# Mutating an antibody Fv against a HigA family antidote protein

The target was a bacterial addiction module antidote protein of the HigA family. Its site combined a largely hydrophobic helical surface with nearby loops, including the N-terminal segment.

Target sequence: MQMFDPPHPGEILKEMYLKPLNISVTAFAENIGVRRATVSSLINKKSSITPMMAVRLGKALKTTPDLWLGLQMEYDLWQIKQETRNNKAIENINTLIA

Starting Fv: VH: QVQLVQSGAEVKKPGSSVKVSCKASGGSISNSAVSWVRQAPGQGLEWMGWIIPIYDSTNYAQKFQGRVIITADESSNTAYMELNSLKSEDTAVYYCAKTRDVDSLDLLAILLQPMAIWGQGTMVTVSS VL: DIVLTQTPLSLPVSLGDQASISCRSSQSLYIYFFGSLLHWYLQKPGQSPKLLIYKGSNRASGVPDRFSGSGSGTDFTLKISRVEAEDLGVYFCSQNYMGKPPTFGAGTKLELK

Computed backbone of the complex, before any changes:
Amino acid sequence: MQMFDPPHPGEILKEMYLKPLNISVTAFAENIGVRRATVSSLINKKSSITPMMAVRLGKALKTTPDLWLGLQMEYDLWQIKQETRNNKAIENINTLIA
Amino acid sequence: QVQLVQSGAEVKKPGSSVKVSCKASGGSISNSAVSWVRQAPGQGLEWMGWIIPIYDSTNYAQKFQGRVIITADESSNTAYMELNSLKSEDTAVYYCAKTRDVDSLDLLAILLQPMAIWGQGTMVTVSS
Amino acid sequence: DIVLTQTPLSLPVSLGDQASISCRSSQSLYIYFFGSLLHWYLQKPGQSPKLLIYKGSNRASGVPDRFSGSGSGTDFTLKISRVEAEDLGVYFCSQNYMGKPPTFGAGTKLELK
Repeated sequence: MQMFDPPHPGEILKEMYLKPLNISVTAFAENIGVRRATVSSLINKKSSITPMMAVRLGKALKTTPDLWLGLQMEYDLWQIKQETRNNKAIENINTLIA
Repeated sequence: QVQLVQSGAEVKKPGSSVKVSCKASGGSISNSAVSWVRQAPGQGLEWMGWIIPIYDSTNYAQKFQGRVIITADESSNTAYMELNSLKSEDTAVYYCAKTRDVDSLDLLAILLQPMAIWGQGTMVTVSS
Repeated sequence: DIVLTQTPLSLPVSLGDQASISCRSSQSLYIYFFGSLLHWYLQKPGQSPKLLIYKGSNRASGVPDRFSGSGSGTDFTLKISRVEAEDLGVYFCSQNYMGKPPTFGAGTKLELK
């Protein structure tokens, strides 16, 4: 099993960066050139990391954009797995490759 | 090789304070997390807090919030833990432990490392 | 706080035996790119803890290959393929997940029968 119940990337941003650096949501939003509500929505798990947001976060936090997109991808795939368990529409998809 | 050398054993009275030092050699404390962990006689390990010296960022366990102060002096490559209002229950061996040095200032690279290097421990005895 | 539950708390062995120690976490310790933030330490009598295994399965420098770690998410195992006298002591699992307070398991005492 490669992953299990991965955290939302907004939780990583809040807990591993904003809190330890003692940076407010308002100050961070101003630094990366977005509205406060955009950052607030992200750290409260209400929105997803877009490619542009990944670039902004990478610049501000000295990470790759790939980190943020990867965190989002694993979160999304896990959420879909929970939502589609026993979903007949998915179960009815035929495998077309041998 | 990175080593952590702690200050010597202390005997304290209830209500007093203790400050334990932890000097690193062979590596820097600046780009690492330095934790303090204690172990009462015959008991397990209990994390007290950490500092990331380059960011002057501290995090304390709730149990010790308000009684513990963790500091670092990068110029002397030394971390400190001060525990105030001592009680007999604070009798323990106090360890400092740090993550390996990383060349990156990325917080994930620092915070997601294990406590790899441990000091020898400092016995603090609190008795009337 | 993340609770780590170790079993057994005491493990009597003969030299040369295989030994297996379990650590179960109250929540997942997995982070993308970083793996599972579960580590194993050995504390010999009168000594400070020494890192054996980090991030579930990686041996620390100088640790013999008779030590192995496995598991993911919430369930982790430390195995010793052939116990030697120098392996006796107390084994702790520990986690440092996501800015939460690091915690330790209660320990497993590996001792001679």

All structures and binding outcomes here were computed predictions, not measurements. Binder residues carry H: or L: for the heavy or light chain, while target residues have no prefix. Numbering is sequential along each chain. Each variant was built on the incumbent, the best design up to that point.

## L:S28Y and L:G99K

L:Ser28 lay against Phe4 and hydrogen-bonded to its backbone, while L:Gly99 grazed Met16. Together, the mutations reduced predicted engagement relative to the starting design, which stayed the incumbent.

L:Lys99 reached Glu15 and formed a salt bridge with Glu11, but L:Tyr28 lost the backbone bond, and L:Tyr30 left Met3 and Pro6. Those losses may have outweighed the new charge pair.

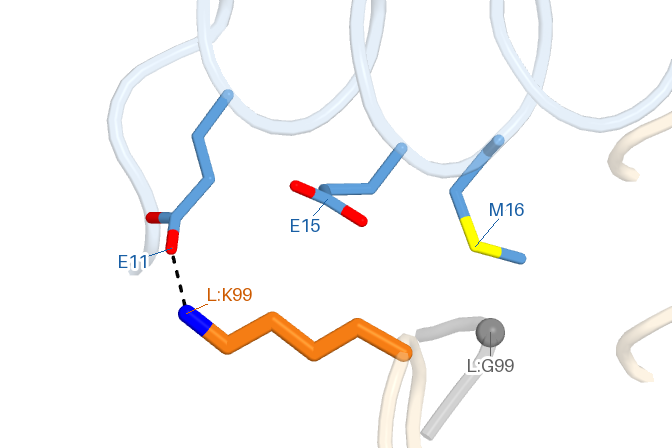
L:G99K near Glu11, Glu15 and Met16, with the old side chain gray, the new one orange and target residues blue. Throughout, dashed lines are the polar contacts of just the one model drawn; the description keeps to bonds found in a majority of the models.

## L:Y32T

L:Tyr32 rested on Gly70, Leu71, Met73 and Glu74. Threonine was predicted to be roughly affinity-neutral and was not adopted. It touched Met3 and Glu74 while L:Phe33 picked up Gly70, perhaps compensating for the missing ring.

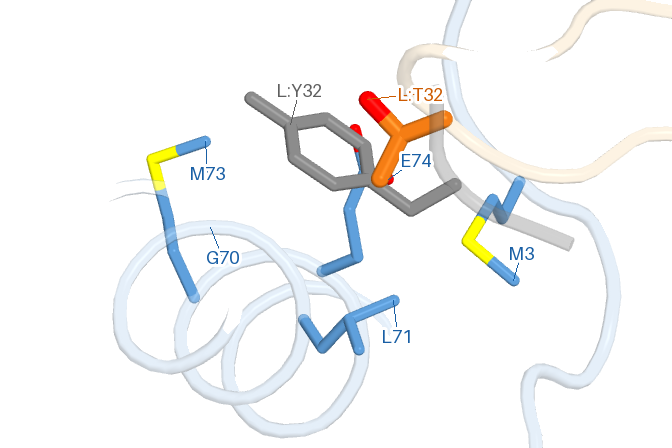
L:Y32T with Met3, Gly70, Leu71, Met73 and Glu74.

## H:L107F and H:L108W

In CDR-H3, H:Leu107 contacted Tyr17 and Leu21, and H:Leu108 sat among Ile12, Met16, Tyr17 and Leu67. This variant was expected to bind far less avidly than the incumbent. No reliable complex emerged, possibly because the paired aromatics were too bulky.

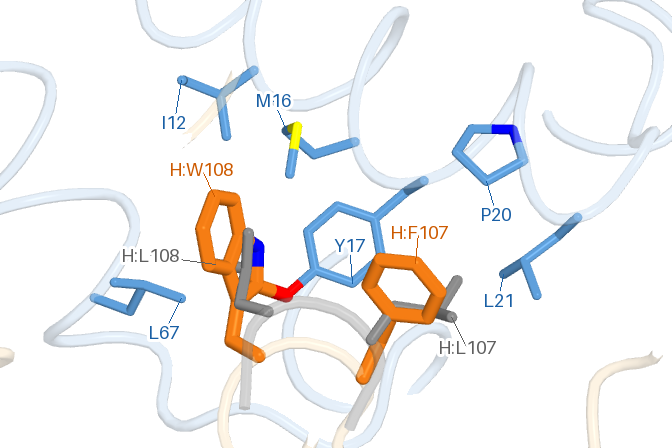
H:L107F and H:L108W near Ile12, Met16, Tyr17 and Leu21.

## L:Y32L and L:F34D

L:Tyr32 covered the helix around Gly70 and Glu74, while L:Phe34 only brushed Leu67. With both mutations, the modelled interaction was much weaker than the incumbent's. The binding geometry was uncertain, though a carboxylate near hydrophobic Leu67 could have been costly.

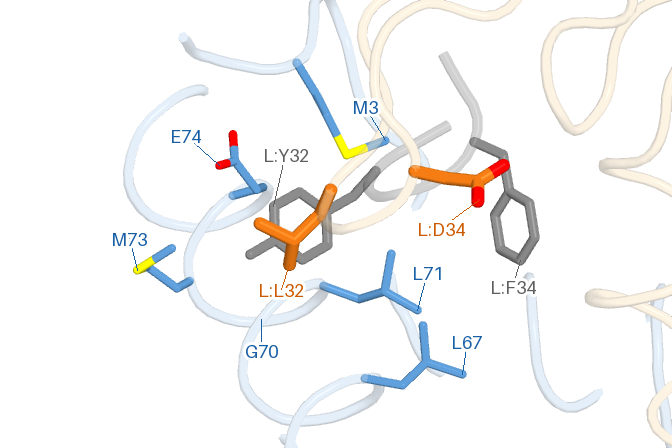
L:Y32L and L:F34D near Leu67, Gly70, Leu71 and Glu74.

## L:M98T

L:Met98 in CDR-L3 spanned Pro7, Glu11, Ile12 and Met16. The variant was predicted to engage less strongly than the incumbent. Threonine retained only Ile12 and Met16, suggesting that it lacked the reach to cover this patch.

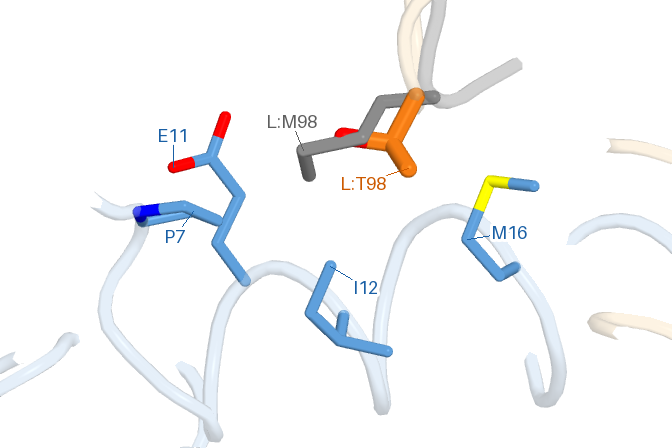
L:M98T with Pro7, Glu11, Ile12 and Met16.

## H:S57P

H:Ser57 in CDR-H2 hydrogen-bonded to the Pro20 backbone. Against the incumbent, proline lowered computed affinity. It touched Pro20 but could not donate a hydrogen bond, a likely reason for the drop.

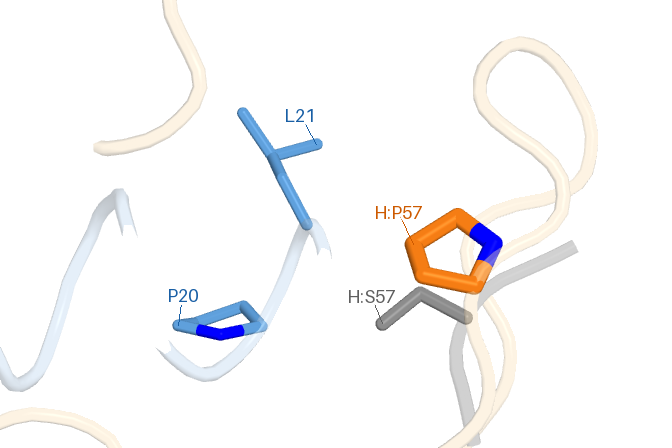
H:S57P beside Pro20 and Leu21.

## H:D106Q and H:L107K

H:Asp106 hydrogen-bonded to Tyr17, and H:Leu107 leaned on Tyr17 and Leu21. Predicted engagement fell below the incumbent's. Neither new residue held a steady contact, the binder shifted, and H:Leu108 left Met16 and Tyr17. The pair had apparently loosened the loop's hold on this helix.

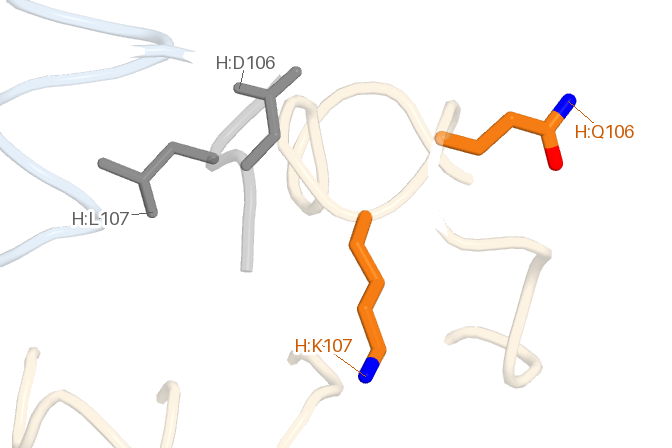
H:D106Q and H:L107K, with the old binder laid onto the new pose and no target residue close enough to draw.

## H:L111Q and L:Y32T

H:Leu111 touched Met16, and L:Tyr32 still lay across Gly70, Leu71, Met73 and Glu74. The combination was predicted to enhance affinity and became the incumbent.

H:Gln111 kept the Met16 contact and added a hydrogen bond to its backbone. L:Thr32 met Met3 and Glu74, while L:Tyr30 gained Met1 and L:Ile31 gained Met3. Since L:Y32T alone had been neutral, the glutamine probably made the difference, possibly in cooperation with the threonine.

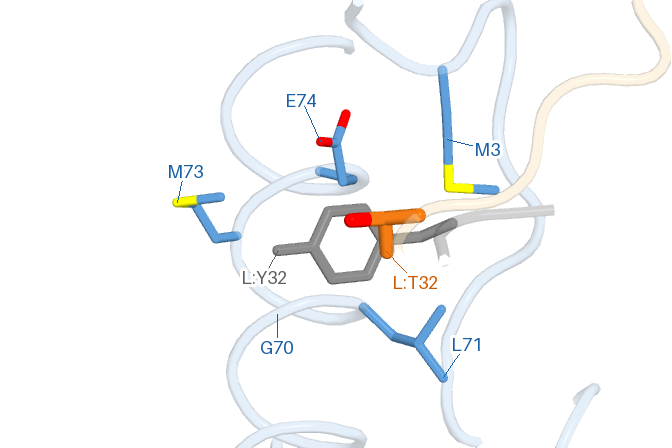
L:Y32T among Met3, Gly70, Leu71, Met73 and Glu74.

## L:Y97D and L:M98K

L:Tyr97 skimmed Met3 and Pro7, while L:Met98 nestled against Pro7, Ile12 and Met16. The variant was expected to bind much less avidly than the incumbent. It could not be placed with confidence, and burying charges against this nonpolar patch was a plausible cause.

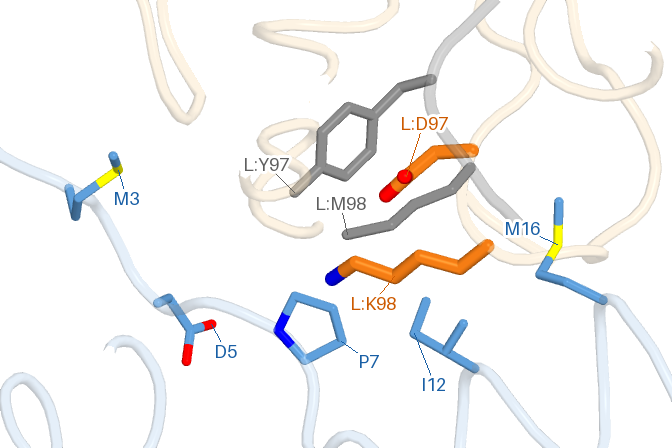
L:Y97D and L:M98K near Met3, Pro7, Ile12 and Met16.

## H:L107I

H:Leu107 now contacted Tyr17, Pro20 and Leu21. Carrying isoleucine, the binder formed a far stronger predicted interaction and became the incumbent.

The residue kept the same partners, but H:Leu105 gained Lys62 and H:Asp106 settled against Tyr17, while some contacts lapsed, including H:Leu108 with Leu67. Isoleucine branches closer to the backbone than leucine, which may have favored a better-fitting loop shape.

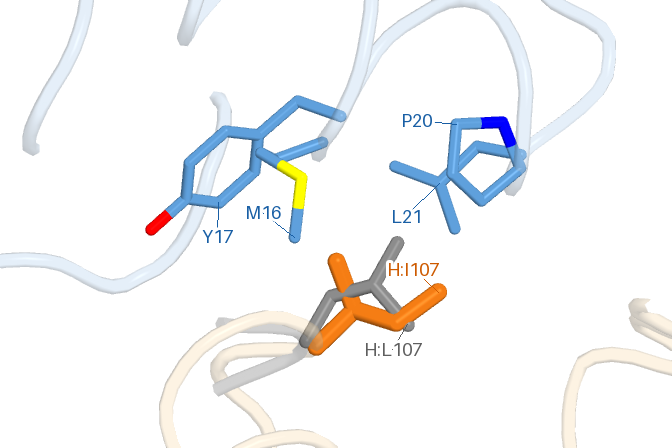
H:L107I with Met16, Tyr17, Pro20 and Leu21.

## L:Y30W and L:Y97I

L:Tyr30 lay along Met1, Gln2 and Met3 and hydrogen-bonded to the Met1 backbone, while L:Tyr97 grazed Met3. In the model, this variant engaged far less strongly than the incumbent.

Tryptophan preserved the tyrosine's contacts and L:Ile97 made no steady ones, so local contacts explained little. More distant losses may have mattered, including H:Leu105 with Lys62 and the H:Gln111 bond to Met16.

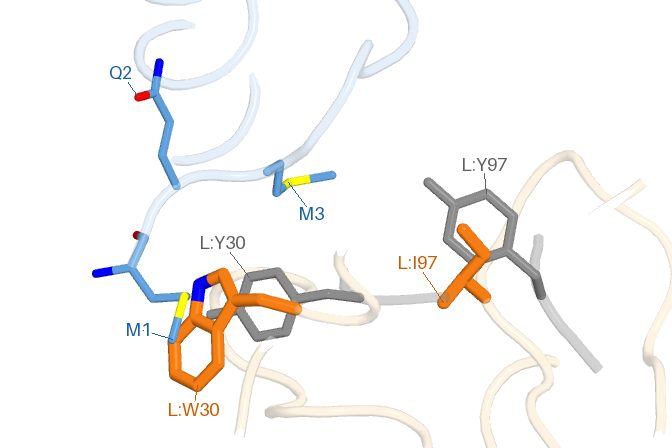
L:Y30W and L:Y97I with Met1, Gln2 and Met3.

## H:A33L and H:Y55F

H:Ala33 in CDR-H1 had no stable target contact, and H:Tyr55 in CDR-H2 rested on Leu21. The pair raised predicted affinity over the incumbent, and both were carried forward.

H:Leu33 stayed off the target and H:Phe55 stayed on Leu21, so the contacts did not explain the gain. Dropping a hydroxyl beside leucine or improving internal packing could have helped, but neither mutation was tested alone.

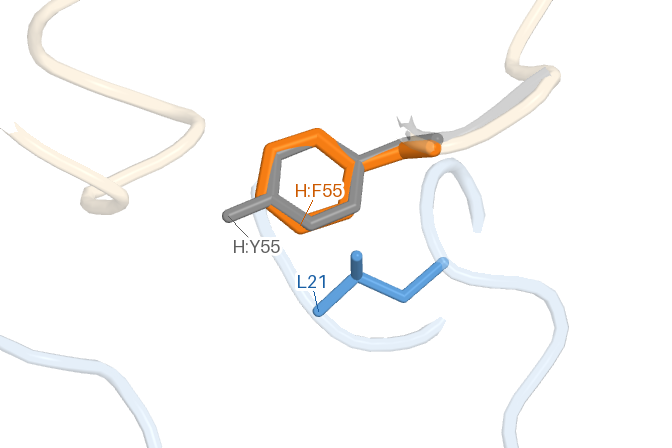
H:Y55F beside Leu21.

## L:T32S and L:S36D

L:Thr32 contacted Met3 and Glu74, while L:Ser36 just reached Met1. Computed engagement was reduced relative to the incumbent. L:Ser32 hydrogen-bonded to Glu74 but lost Met3, L:Asp36 found no steady partner, and the pose moved. Either the missing methyl or the added charge might have been responsible.

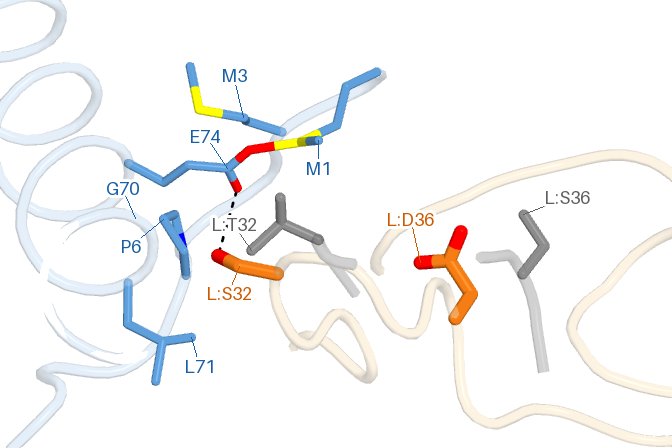
L:T32S and L:S36D near Met1, Met3 and Glu74.

## H:L108I

H:Leu108 sat against Met16 and Tyr17. The mutation was predicted to reduce affinity sharply from the incumbent's. Isoleucine kept both partners, yet H:Leu105 lost Lys62, L:Tyr30 lost Gln2 and L:Thr32 lost Met3. Branching near the backbone may have altered how the whole Fv was seated.

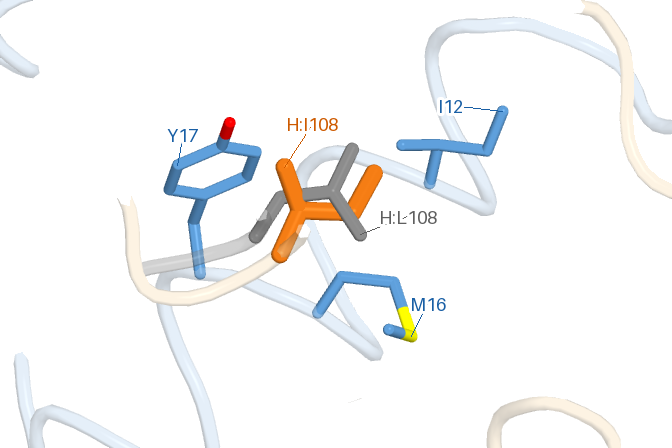
H:L108I with Ile12, Met16 and Tyr17.

## H:L108I and H:Q111W

H:Leu108 touched Met16 and Tyr17, and H:Gln111 bonded to the Met16 backbone. This variant was expected to bind far less avidly than the incumbent. It gave no dependable pose. H:L108I alone had already been very costly, so the tryptophan's share was unclear.

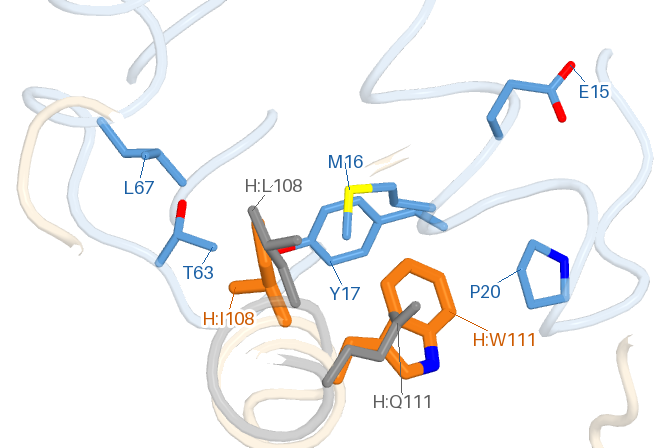
H:L108I and H:Q111W near Glu15, Met16, Tyr17 and Pro20.

## L:T32Y

This mutation restored the starting tyrosine where L:Thr32 touched Met3 and Glu74. The modelled interaction was much weaker than the incumbent's.

Tyrosine contacted Gly70, Met73 and Glu74 but not Met3, and H:Leu105 lost Lys62. Because the two residues had been comparable in the starting design, the heavy-chain mutations had perhaps produced a fit that no longer suited the ring.

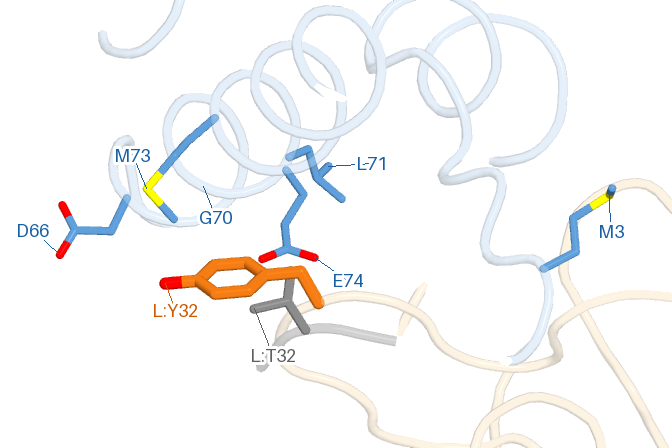
L:T32Y near Met3, Gly70, Met73 and Glu74.

## L:Y30R

L:Tyr30 lay along Met1, Gln2 and Met3. The arginine variant was predicted to engage far less strongly than the incumbent. Arginine held no lasting contact, the binder shifted, and L:Ile31 left Met3. The target's N-terminus probably fitted a broad ring better than a flexible, charged chain.

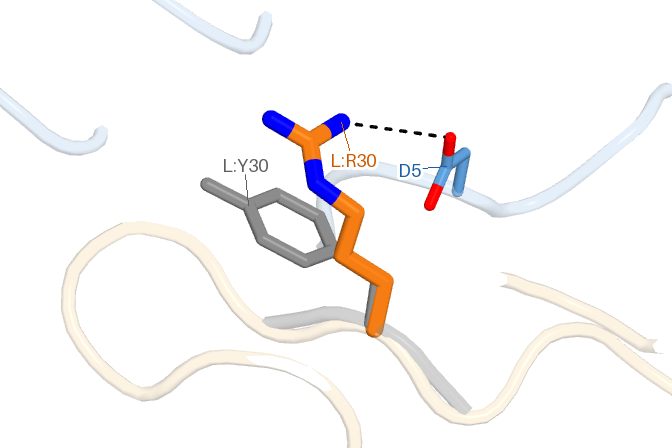
L:Y30R near Asp5, with the old binder laid onto the new pose.

## What the predictions favored

The best design carried H:A33L, H:Y55F, H:L107I, H:L111Q and L:Y32T. It was predicted to bind far better than the start, with a confidently modelled interface.

Final Fv: VH: QVQLVQSGAEVKKPGSSVKVSCKASGGSISNSLVSWVRQAPGQGLEWMGWIIPIFDSTNYAQKFQGRVIITADESSNTAYMELNSLKSEDTAVYYCAKTRDVDSLDILAIQLQPMAIWGQGTMVTVSS VL: DIVLTQTPLSLPVSLGDQASISCRSSQSLYITFFGSLLHWYLQKPGQSPKLLIYKGSNRASGVPDRFSGSGSGTDFTLKISRVEAEDLGVYFCSQNYMGKPPTFGAGTKLELK

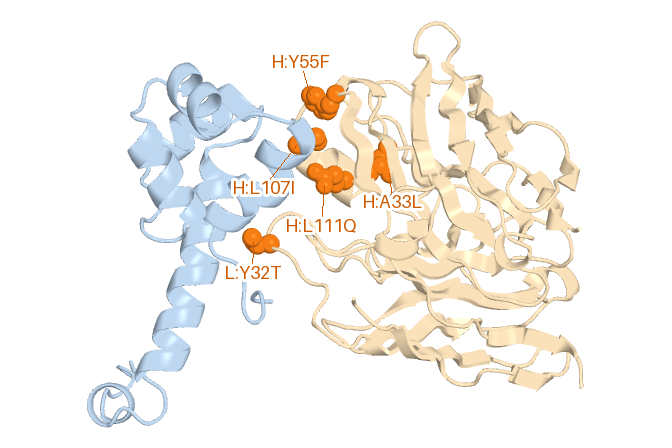
The final complex, with the target pale blue, the binder pale orange and side chains that differ from the start as orange spheres.

The predictions favored precisely shaped aliphatic residues against the Met16 to Leu21 stretch: isoleucine at H:107 and leucine at H:108. Around them sat hydrogen bonds from H:Asp106 to Tyr17, H:Ser57 to the Pro20 backbone and H:Gln111 to the Met16 backbone. H:Phe55 covered Leu21, although its contribution was never separated from that of H:Leu33.

On the light chain, they favored tyrosine at L:30 along the target's N-terminus and a long nonpolar side chain at L:98 across Pro7, Ile12 and Met16. Once the heavy chain had changed, compact threonine was preferred at L:32, beside L:Phe33 on Asp66, Leu67 and Gly70.

The changes to avoid were paired aromatics at H:107 and H:108, isoleucine at H:108, proline at H:57 and a shorter residue at L:98. Every variant that introduced a charged residue was also predicted to bind worse, even with a new salt bridge, although only L:Y30R tested such a mutation alone.